Side-chain replacements in a minibinder against the phosphatase KdsC

A phenylalanine on a β-strand, with helices and charged loops nearby, marked the site on 3-deoxy-D-manno-octulosonate 8-phosphate phosphatase KdsC from Bacteroidota that faced a 75-residue minibinder. All structures and binding changes described here were computed predictions, not observations.

Target sequence: MEHRIKAVLTDIDGVWTDGRIYLNDEGKSFKAFNNLDSVGVSLLRMAEIPVIIITGEDSEVIRRRAEQLKIKFVFTGARNKLLVAETILNDLDIKLEECAFIGDDLADLALLKASGFGAVPSNATEFLKSQVSNVLSRSGGNGAFREFSELVLQQCGILDQIQQLFLDKIASKNY

Starting binder: GSIKLPNPNDPNNPLVLDDVMLFMHIDKDGNVTVEIKRADGGPVAPEDQAALQLHADDLQRKVKEAMAAERAARQ

Backbone model:
């Protein structure tokens, strides 16, 4: 199935999380994720739209979460996200205008503008919101990625179809 | 879900791999590492290992070259 949007690129901090940084005395960190976003990933997978994580952070927590959700592409330490995304998408034969991207801060702005469908969560600064066409109603860590996933599927004209497929899979499970 | 990857050893036969994950990391010095592994934790078939390593090396080179070209353009 070929879609108008062929990939979903996402930042993690401030998108899948509320942007808080949790550190202990040993410098170890953890993150709080929202299960609403897990279903968003599942819906995109059912539509055969890959989710691509692209983040400036180097964190084992992000890798662990990607493994839990079976996300196939994880790019960390990406400080120039547009340049990294262009290089990787070209290797996958996907144009920037064929991808969707959700990010929450200034480091994301170039990629937000270059993507075919860029959005920011409601917790983005007023400046960042003024620079993009799509501002989500949900905040990071509170279902922003889920909202974004559903908007992407709506842009592809398949949201109702994919939601029904998900519901049918639940109904067919045995005990 | 399958992933179709370029195969440097045989450009006419792309690698088609089920259930693989690709991790790429850029460190503070600009070194790029790429790791491809199966999502289920099982081993990559021996016939695919060399082609996957060549793909990983090629992606590492492309990303390093793109970063170097961007740095030169800013100067």
């Amino acid at each position: 199935m070929e879609h108008r949007i062929k990939a979903v690129l996402t930042d993690i901090d401030g998108v899948w999380t509320d942007g808080r940084i949790y550190l202990n005395d040993e410098g170890k960190s953890f993150k709080a994720f929202n299960n609403l976003d897990s279903v968003g990933v599942s819906l995109l997978r059912m539509a055969e739209i890959p989710v691509i994580i692209i983040t400036g952070e180097d964190s084992e927590v992000i890798r662990r979460r990607a493994e839990q959700l079976k996300i196939k592409f994880v790019f960390t330490g990406a400080r120039n996200k547009l340049l990294v995304a262009e290089t990787i998408l070209n290797d996958l034969d996907i144009k920037l205008e064929e991808c969707a991207f959700i990010g929450d801060d200034l480091a994301d702005l170039a990629l937000l503008k270059a993507s075919g469908f860029g959005a920011v969560p409601s917790n983005a600064t007023e400046f960042l919101k003024s620079q993009v066409s799509n501002v989500l109603s949900r905040s990071g860590g509170n279902g922003a990625f889920r909202e974004f996933s559903e908007l992407v599927l709506q842009q592809c004209g398949i949201l109702d179809q994919i939601q029904q497929l998900f519901l049918d899979k639940i109904a067919s499970k045995n005990y | 879900g399958s992933i179709k990857l370029p195969n440097p050893n045989d450009p006419n036969n792309p690698l088609v791999l089920d259930d693989v994950m690709l991790f790429m990391h850029i460190d503070k010095d600009g070194n790029v590492t790429v790791e491809i592994k199966r999502a289920d934790g099982g081993p990559v078939a021996p016939e695919d290992q060399a082609a996957l390593q060549l793909h990983a090396d090629d992606l590492q080179r492309k990303v390093k070259e793109a970063m170097a070209a961007e740095r030169a353009a800013r100067q």

That phenylalanine was target F75. Binder strand 3 paired with its strand through backbone hydrogen bonds to target K72, V74 and T76, while the binder helix lay against target L83, T87 and D91. Each design was compared with its parent, the best binder up to that point.

L22R replaced a strand 3 leucine that packed against target F75. Introduced into the starting binder, it had no appreciable predicted effect on binding. The arginine touched target F73 instead and kept the backbone bonds to K72 and V74, which may explain the tolerance.

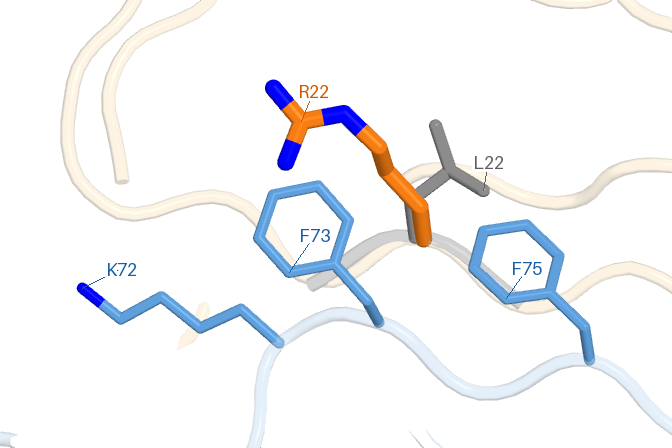
L22R near target K72, F73 and F75, with the old side chain gray, the new one orange and target residues blue. Each close-up shows one of several predicted models, with close polar atoms joined by dashes; the text counts only contacts that most of the models share.

K37N removed a strand 4 lysine that formed a salt bridge with target E67 but lay near the like charge of R63. Predicted binding strength seemed level with the parent's. The asparagine only grazed R63, so an attraction and a repulsion may have been lost together.

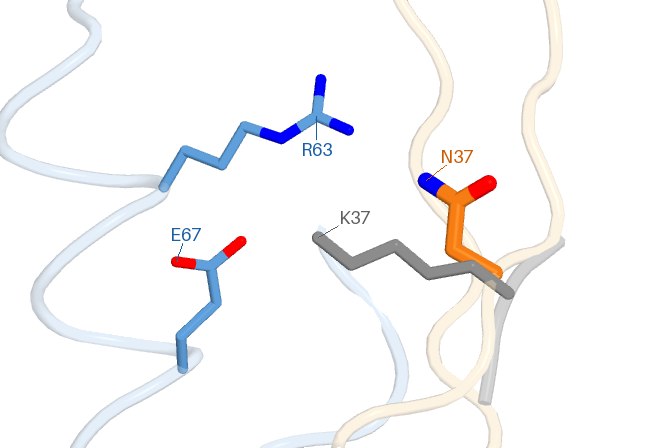
K37N with target R63 and E67.

K4D reversed a charge on strand 1, at a residue without lasting target contact. The modelled complex seemed more tightly bound, and this design became the parent. The aspartate made no steady contact either. Binder P6 now met target D91, and binder M21 moved from target K72 to I71, but these shifts offered no clear explanation.

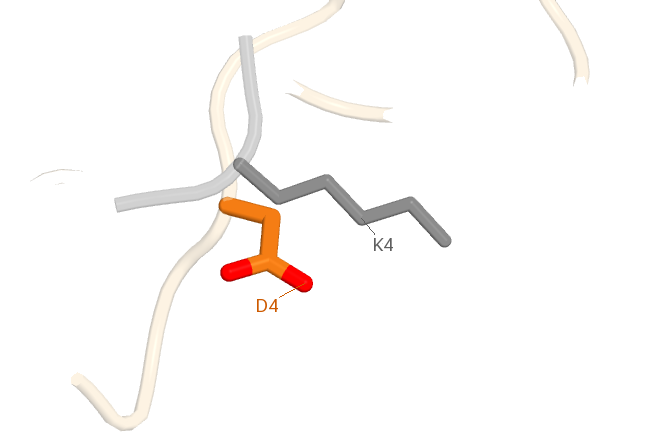
K4D, with no target residue close enough to be drawn.

P6K/L22V/I26V changed the loop proline on target D91, the leucine on F75 and a strand 3 isoleucine backbone-bonded to T76. The predicted effect, judged against the parent, was a reduction in binding. Both valines kept their backbone bonds, with V22 touching target F73 in place of F75. Target D91 lost contact with binder positions 6, 55 and 59, a possible cause that could not be assigned to one replacement.

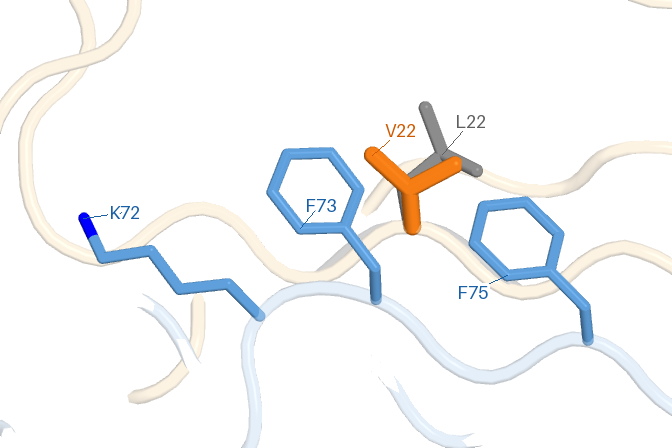
L22V with target K72, F73 and F75.

F23W/M24V/H25Y altered consecutive strand 3 residues: F23 packed on target R63 and V74, M24 on F75, and H25 on D58 while hydrogen-bonding to T76. The predicted association seemed to hold. The tryptophan spread onto target A66, E67 and F73 and bonded to the I71 backbone, and the valine added I88. The tyrosine traded the histidine's contacts for target R63, so gains and losses may have cancelled.

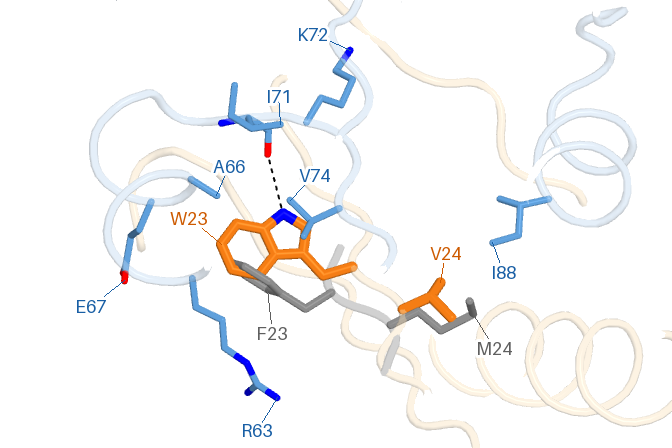
F23W and M24V with target R63, A66, E67, I71, K72, V74 and I88.

L22Y put an aromatic ring in place of the leucine on target F75. It was predicted to impair binding. The tyrosine moved to target F73, but so had the tolerated arginine, so that switch alone was not an explanation. The rigid ring may have disturbed other packing, since binder P6 left target D91 and binder M21 left A66 and I71.

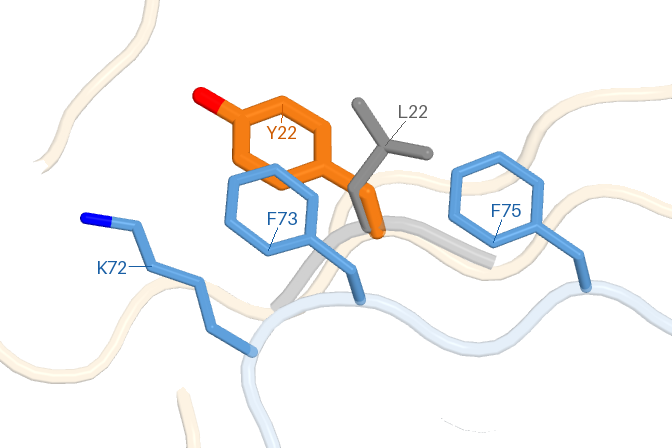
L22Y with target K72, F73 and F75.

L5V/M24N/M67I replaced a strand 1 leucine on target F73 and L92, the methionine on F75 and a helix methionine on L83. Computed binding strength seemed lower than the parent's. The valine lost its contacts and the isoleucine scarcely reached L83. The asparagine added a hydrogen bond to the target V74 backbone, but set a polar amide against F75. Reduced hydrophobic packing overall was the likely cost.

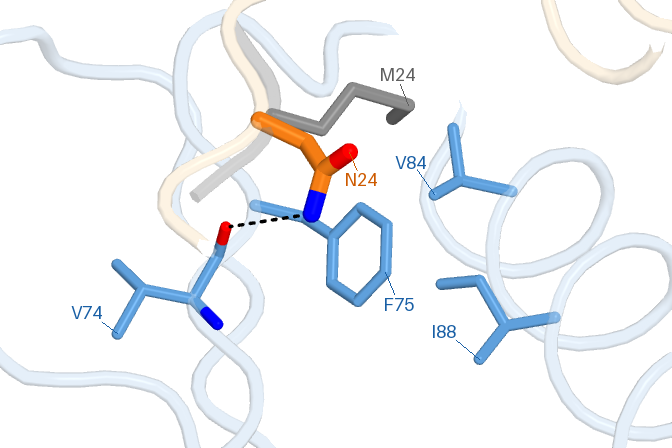
M24N with target V74, F75, V84 and I88.

E70Q neutralized a helix glutamate resting on target L83. The modelled complex seemed just as tightly bound. The similarly shaped glutamine kept that packing and hydrogen-bonded to target N80, while binder H55 lost its bond to target D91. The charge appeared dispensable.

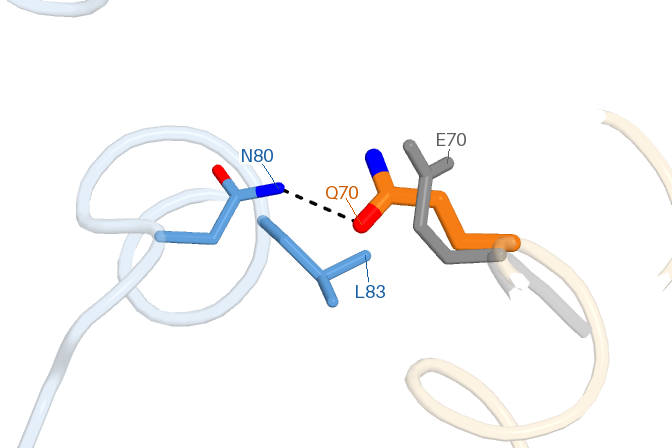
E70Q with target N80 and L83.

A66E replaced a helix alanine that also packed on target L83. Its predicted effect was a reduction in binding. The glutamate still touched L83 but found no salt bridge, and binder H55 again lost its bond to target D91. An unpaired carboxylate against leucine was probably less suitable than a methyl group.

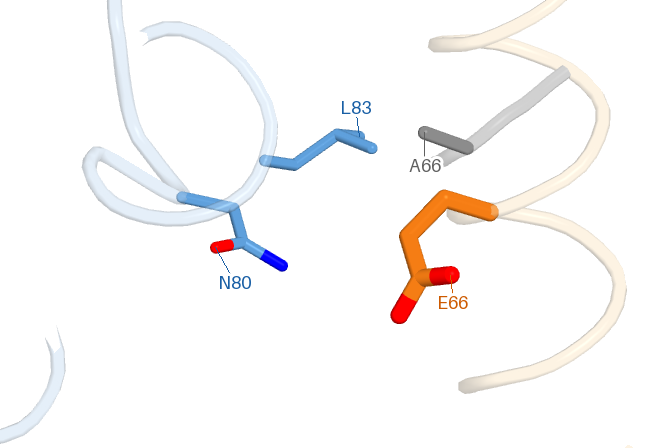
A66E with target N80 and L83, the old binder laid onto the new pose.

A39F enlarged a loop alanine that touched target K70. The modelled association seemed to hold. The ring covered target E67, K70, I71 and K72, while binder M21 lost I71. This largely charged patch perhaps offered a phenyl group little reward.

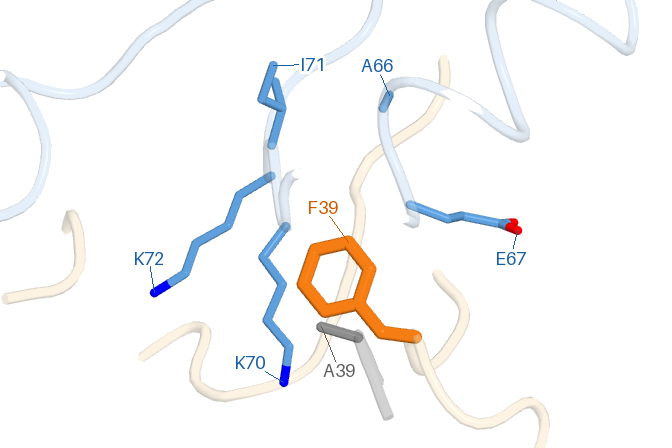
A39F with target A66, E67, K70, I71 and K72.

V63H replaced a helix valine that packed on target T87. It was predicted to leave binding about unchanged. The histidine hydrogen-bonded to T87 and reached L83 and V84, but binder M24 lost one bond to target T76. The new contacts may only have repaid the cost of burying a polar ring.

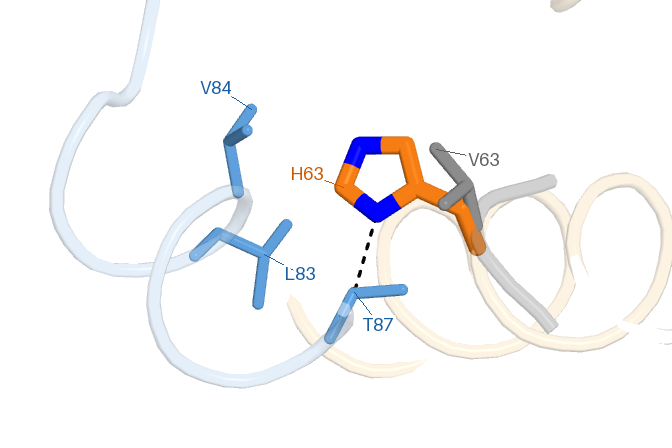
V63H with target L83, V84 and T87.

L59R placed a positive charge where a helix leucine touched target D91. Predicted binding strength seemed far lower than the parent's. The arginine did form a salt bridge with D91 and packed on T87, while binder H55 lost its bond to D91. Stripping water from a bulky charged group near the nonpolar target F75 and I88 probably cost more than the ion pair returned.

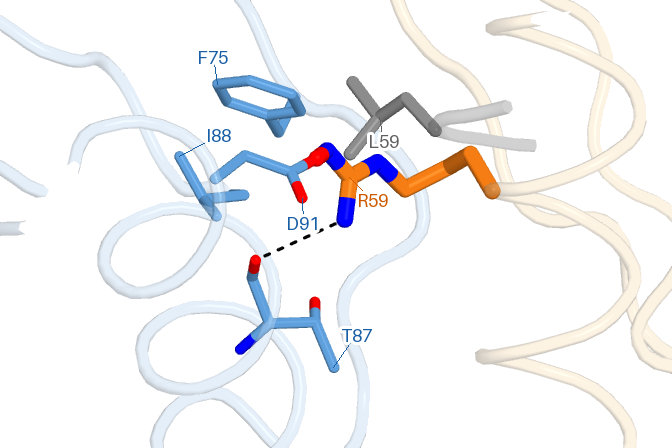
L59R with target F75, T87, I88 and D91.

P8D/M24F/H55F changed a loop proline with no steady contact, the methionine on target F75 and the helix histidine bonded to D91. The modelled complex seemed more tightly bound, and this design became the parent. The pose shifted, with F24 keeping the strand pairing and its contact with target F75, and F55 packing on target F75, T87, I88 and D91. D8 had no lasting partner. An aromatic cluster around F75 was a plausible cause, though no replacement was tested alone.

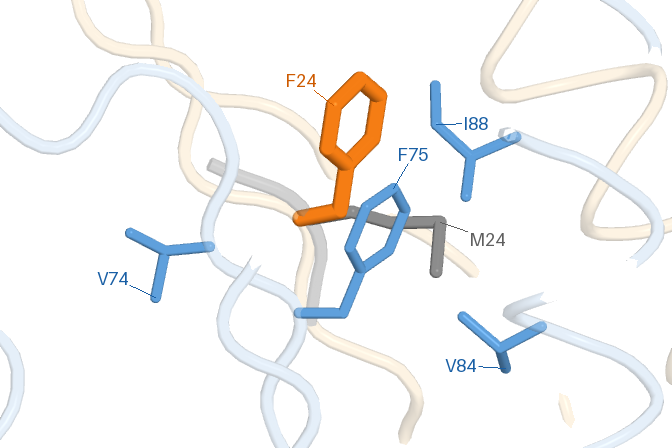
M24F with target V74, F75, V84 and I88.

V63F enlarged the helix valine, which now touched target L83. The predicted effect was a reduction in binding. The ring moved to target V84 and T87, while binder L15 lost target K72 and D91 and binder I26 lost A78. Histidine had been tolerated in the earlier pose, so the larger ring may have crowded this rearranged interface.

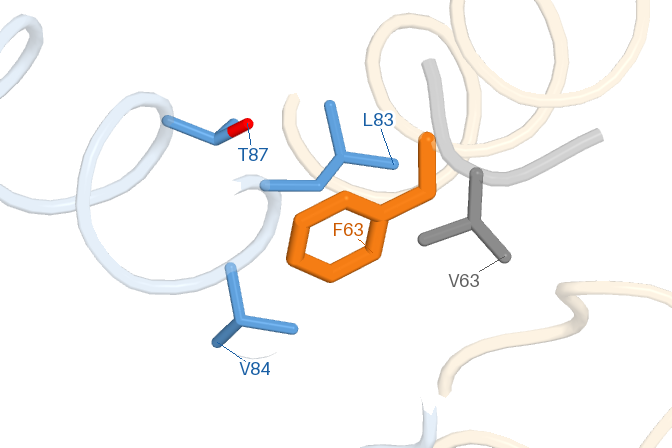
V63F with target L83, V84 and T87.

D27K reversed the charge of a strand 3 residue that only brushed target R79. The predicted association seemed to hold. The lysine was just as marginal a contact, probably too loosely placed for its charge to matter.

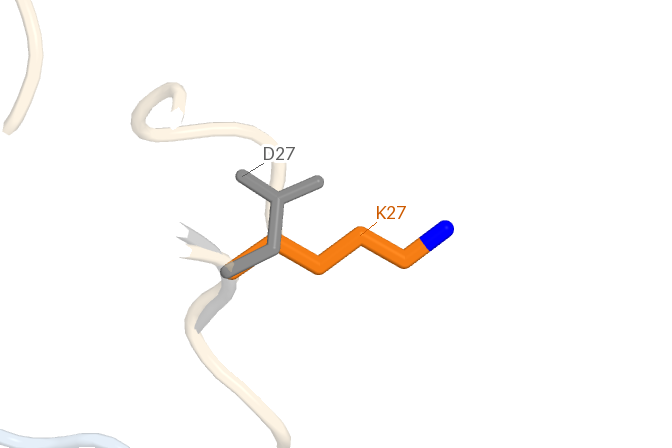
D27K, with no target residue close enough to be drawn.

I3Q/F23I/E35Y replaced a strand 1 isoleucine then free of steady contact, the phenylalanine on target R63, E67 and V74, and a strand 4 glutamate salt-bridged to R63. Together they had little predicted effect on binding. The glutamine made no contact, the isoleucine kept only R63, and the tyrosine hardly reached it. New packing by binder M21 and L59 may have compensated.

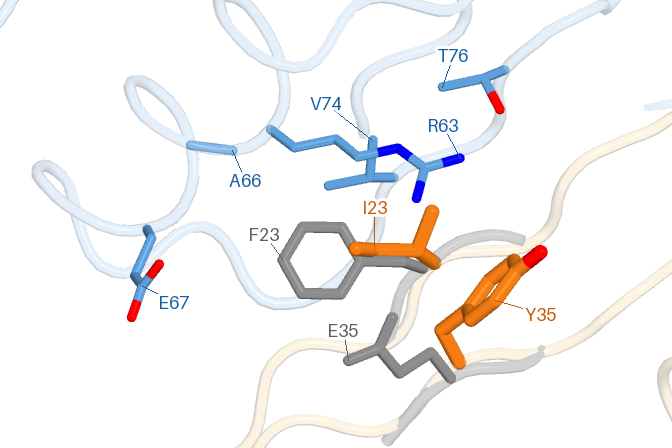
F23I and E35Y with target R63, A66, E67, V74 and T76.

L15G/F23Y/E35D changed the same phenylalanine and glutamate, along with a strand 2 leucine that packed on target F73, I88 and D91 and was backbone-bonded to K72. Computed binding strength seemed level with the parent's. The tyrosine added a hydrogen bond to target E67, and the aspartate kept the salt bridge. The glycine lost all contact, but binder S2 and I3 reached target D91 and I88, perhaps standing in for it.

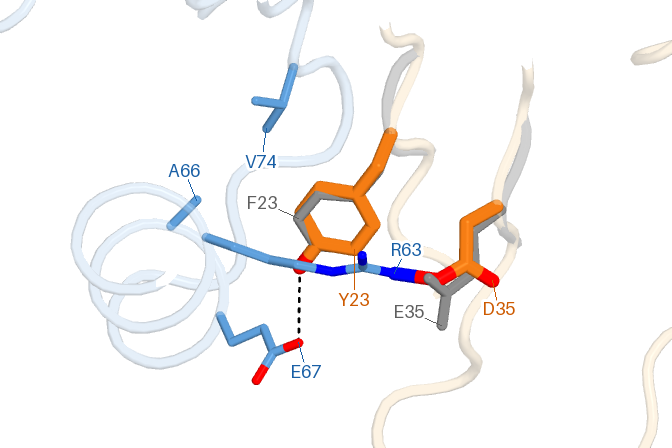
F23Y and E35D with target R63, A66, E67 and V74.

P6Y replaced the loop proline, which had no steady target contact in this parent. The modelled complex seemed more tightly bound, and the replacement was kept. The tyrosine packed on target D91, L92 and D93 and made a backbone hydrogen bond with D91. Binder I3 and L5 settled on target F73, while binder L15 lost contacts. A broad ring and the backbone NH that proline lacks may have helped anchor the N-terminal segment.

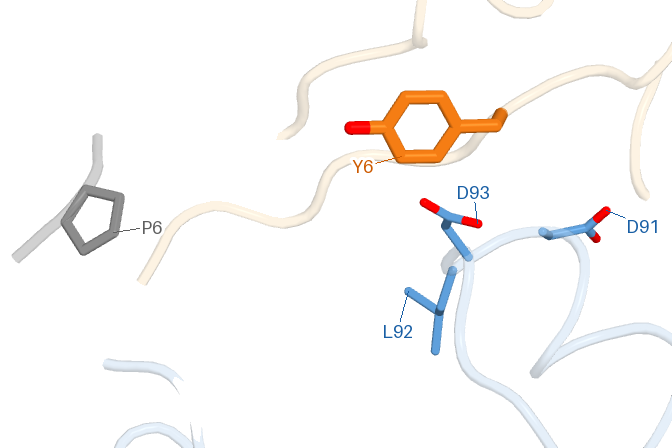
P6Y with target D91, L92 and D93, the old binder laid onto the new pose.

The best design was K4D/P6Y/P8D/M24F/H55F. It had a confidently modelled interface and was predicted to bind far better than the starting binder.

Final binder: GSIDLYNDNDPNNPLVLDDVMLFFHIDKDGNVTVEIKRADGGPVAPEDQAALQLFADDLQRKVKEAMAAERAARQ

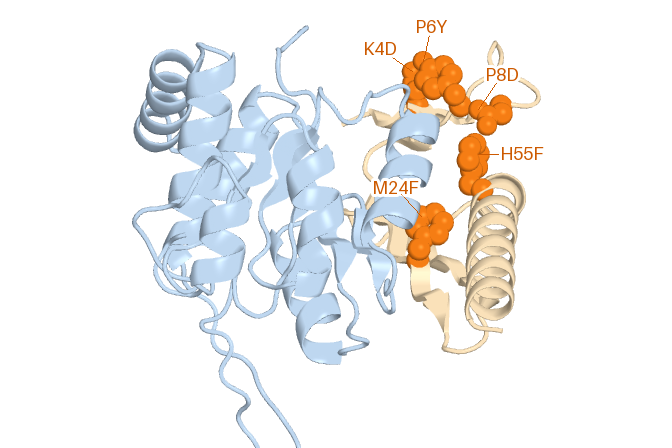
The whole final complex, target pale blue and binder pale orange, with side chains that differ from the start as orange spheres.

The predictions favored an interface built on backbone pairing of binder positions 22, 24 and 26 with target K72, V74 and T76, surrounded by nonpolar packing. They favored leucine at binder 59 against target F75, V84 and T87, phenylalanines at 24 and 55 (introduced together with D8), and tyrosine at 6 over target D91 to D93. The best design also kept leucines at 5 and 22 on target F73, and had aspartate at 4, whose benefit remained unexplained. Binder positions 23, 27, 35, 37, 39 and 70 tolerated change without predicted gain. The predictions argued against tyrosine at 22, phenylalanine at 63, glutamate at 66 and, most strongly, arginine at 59, even with its salt bridge.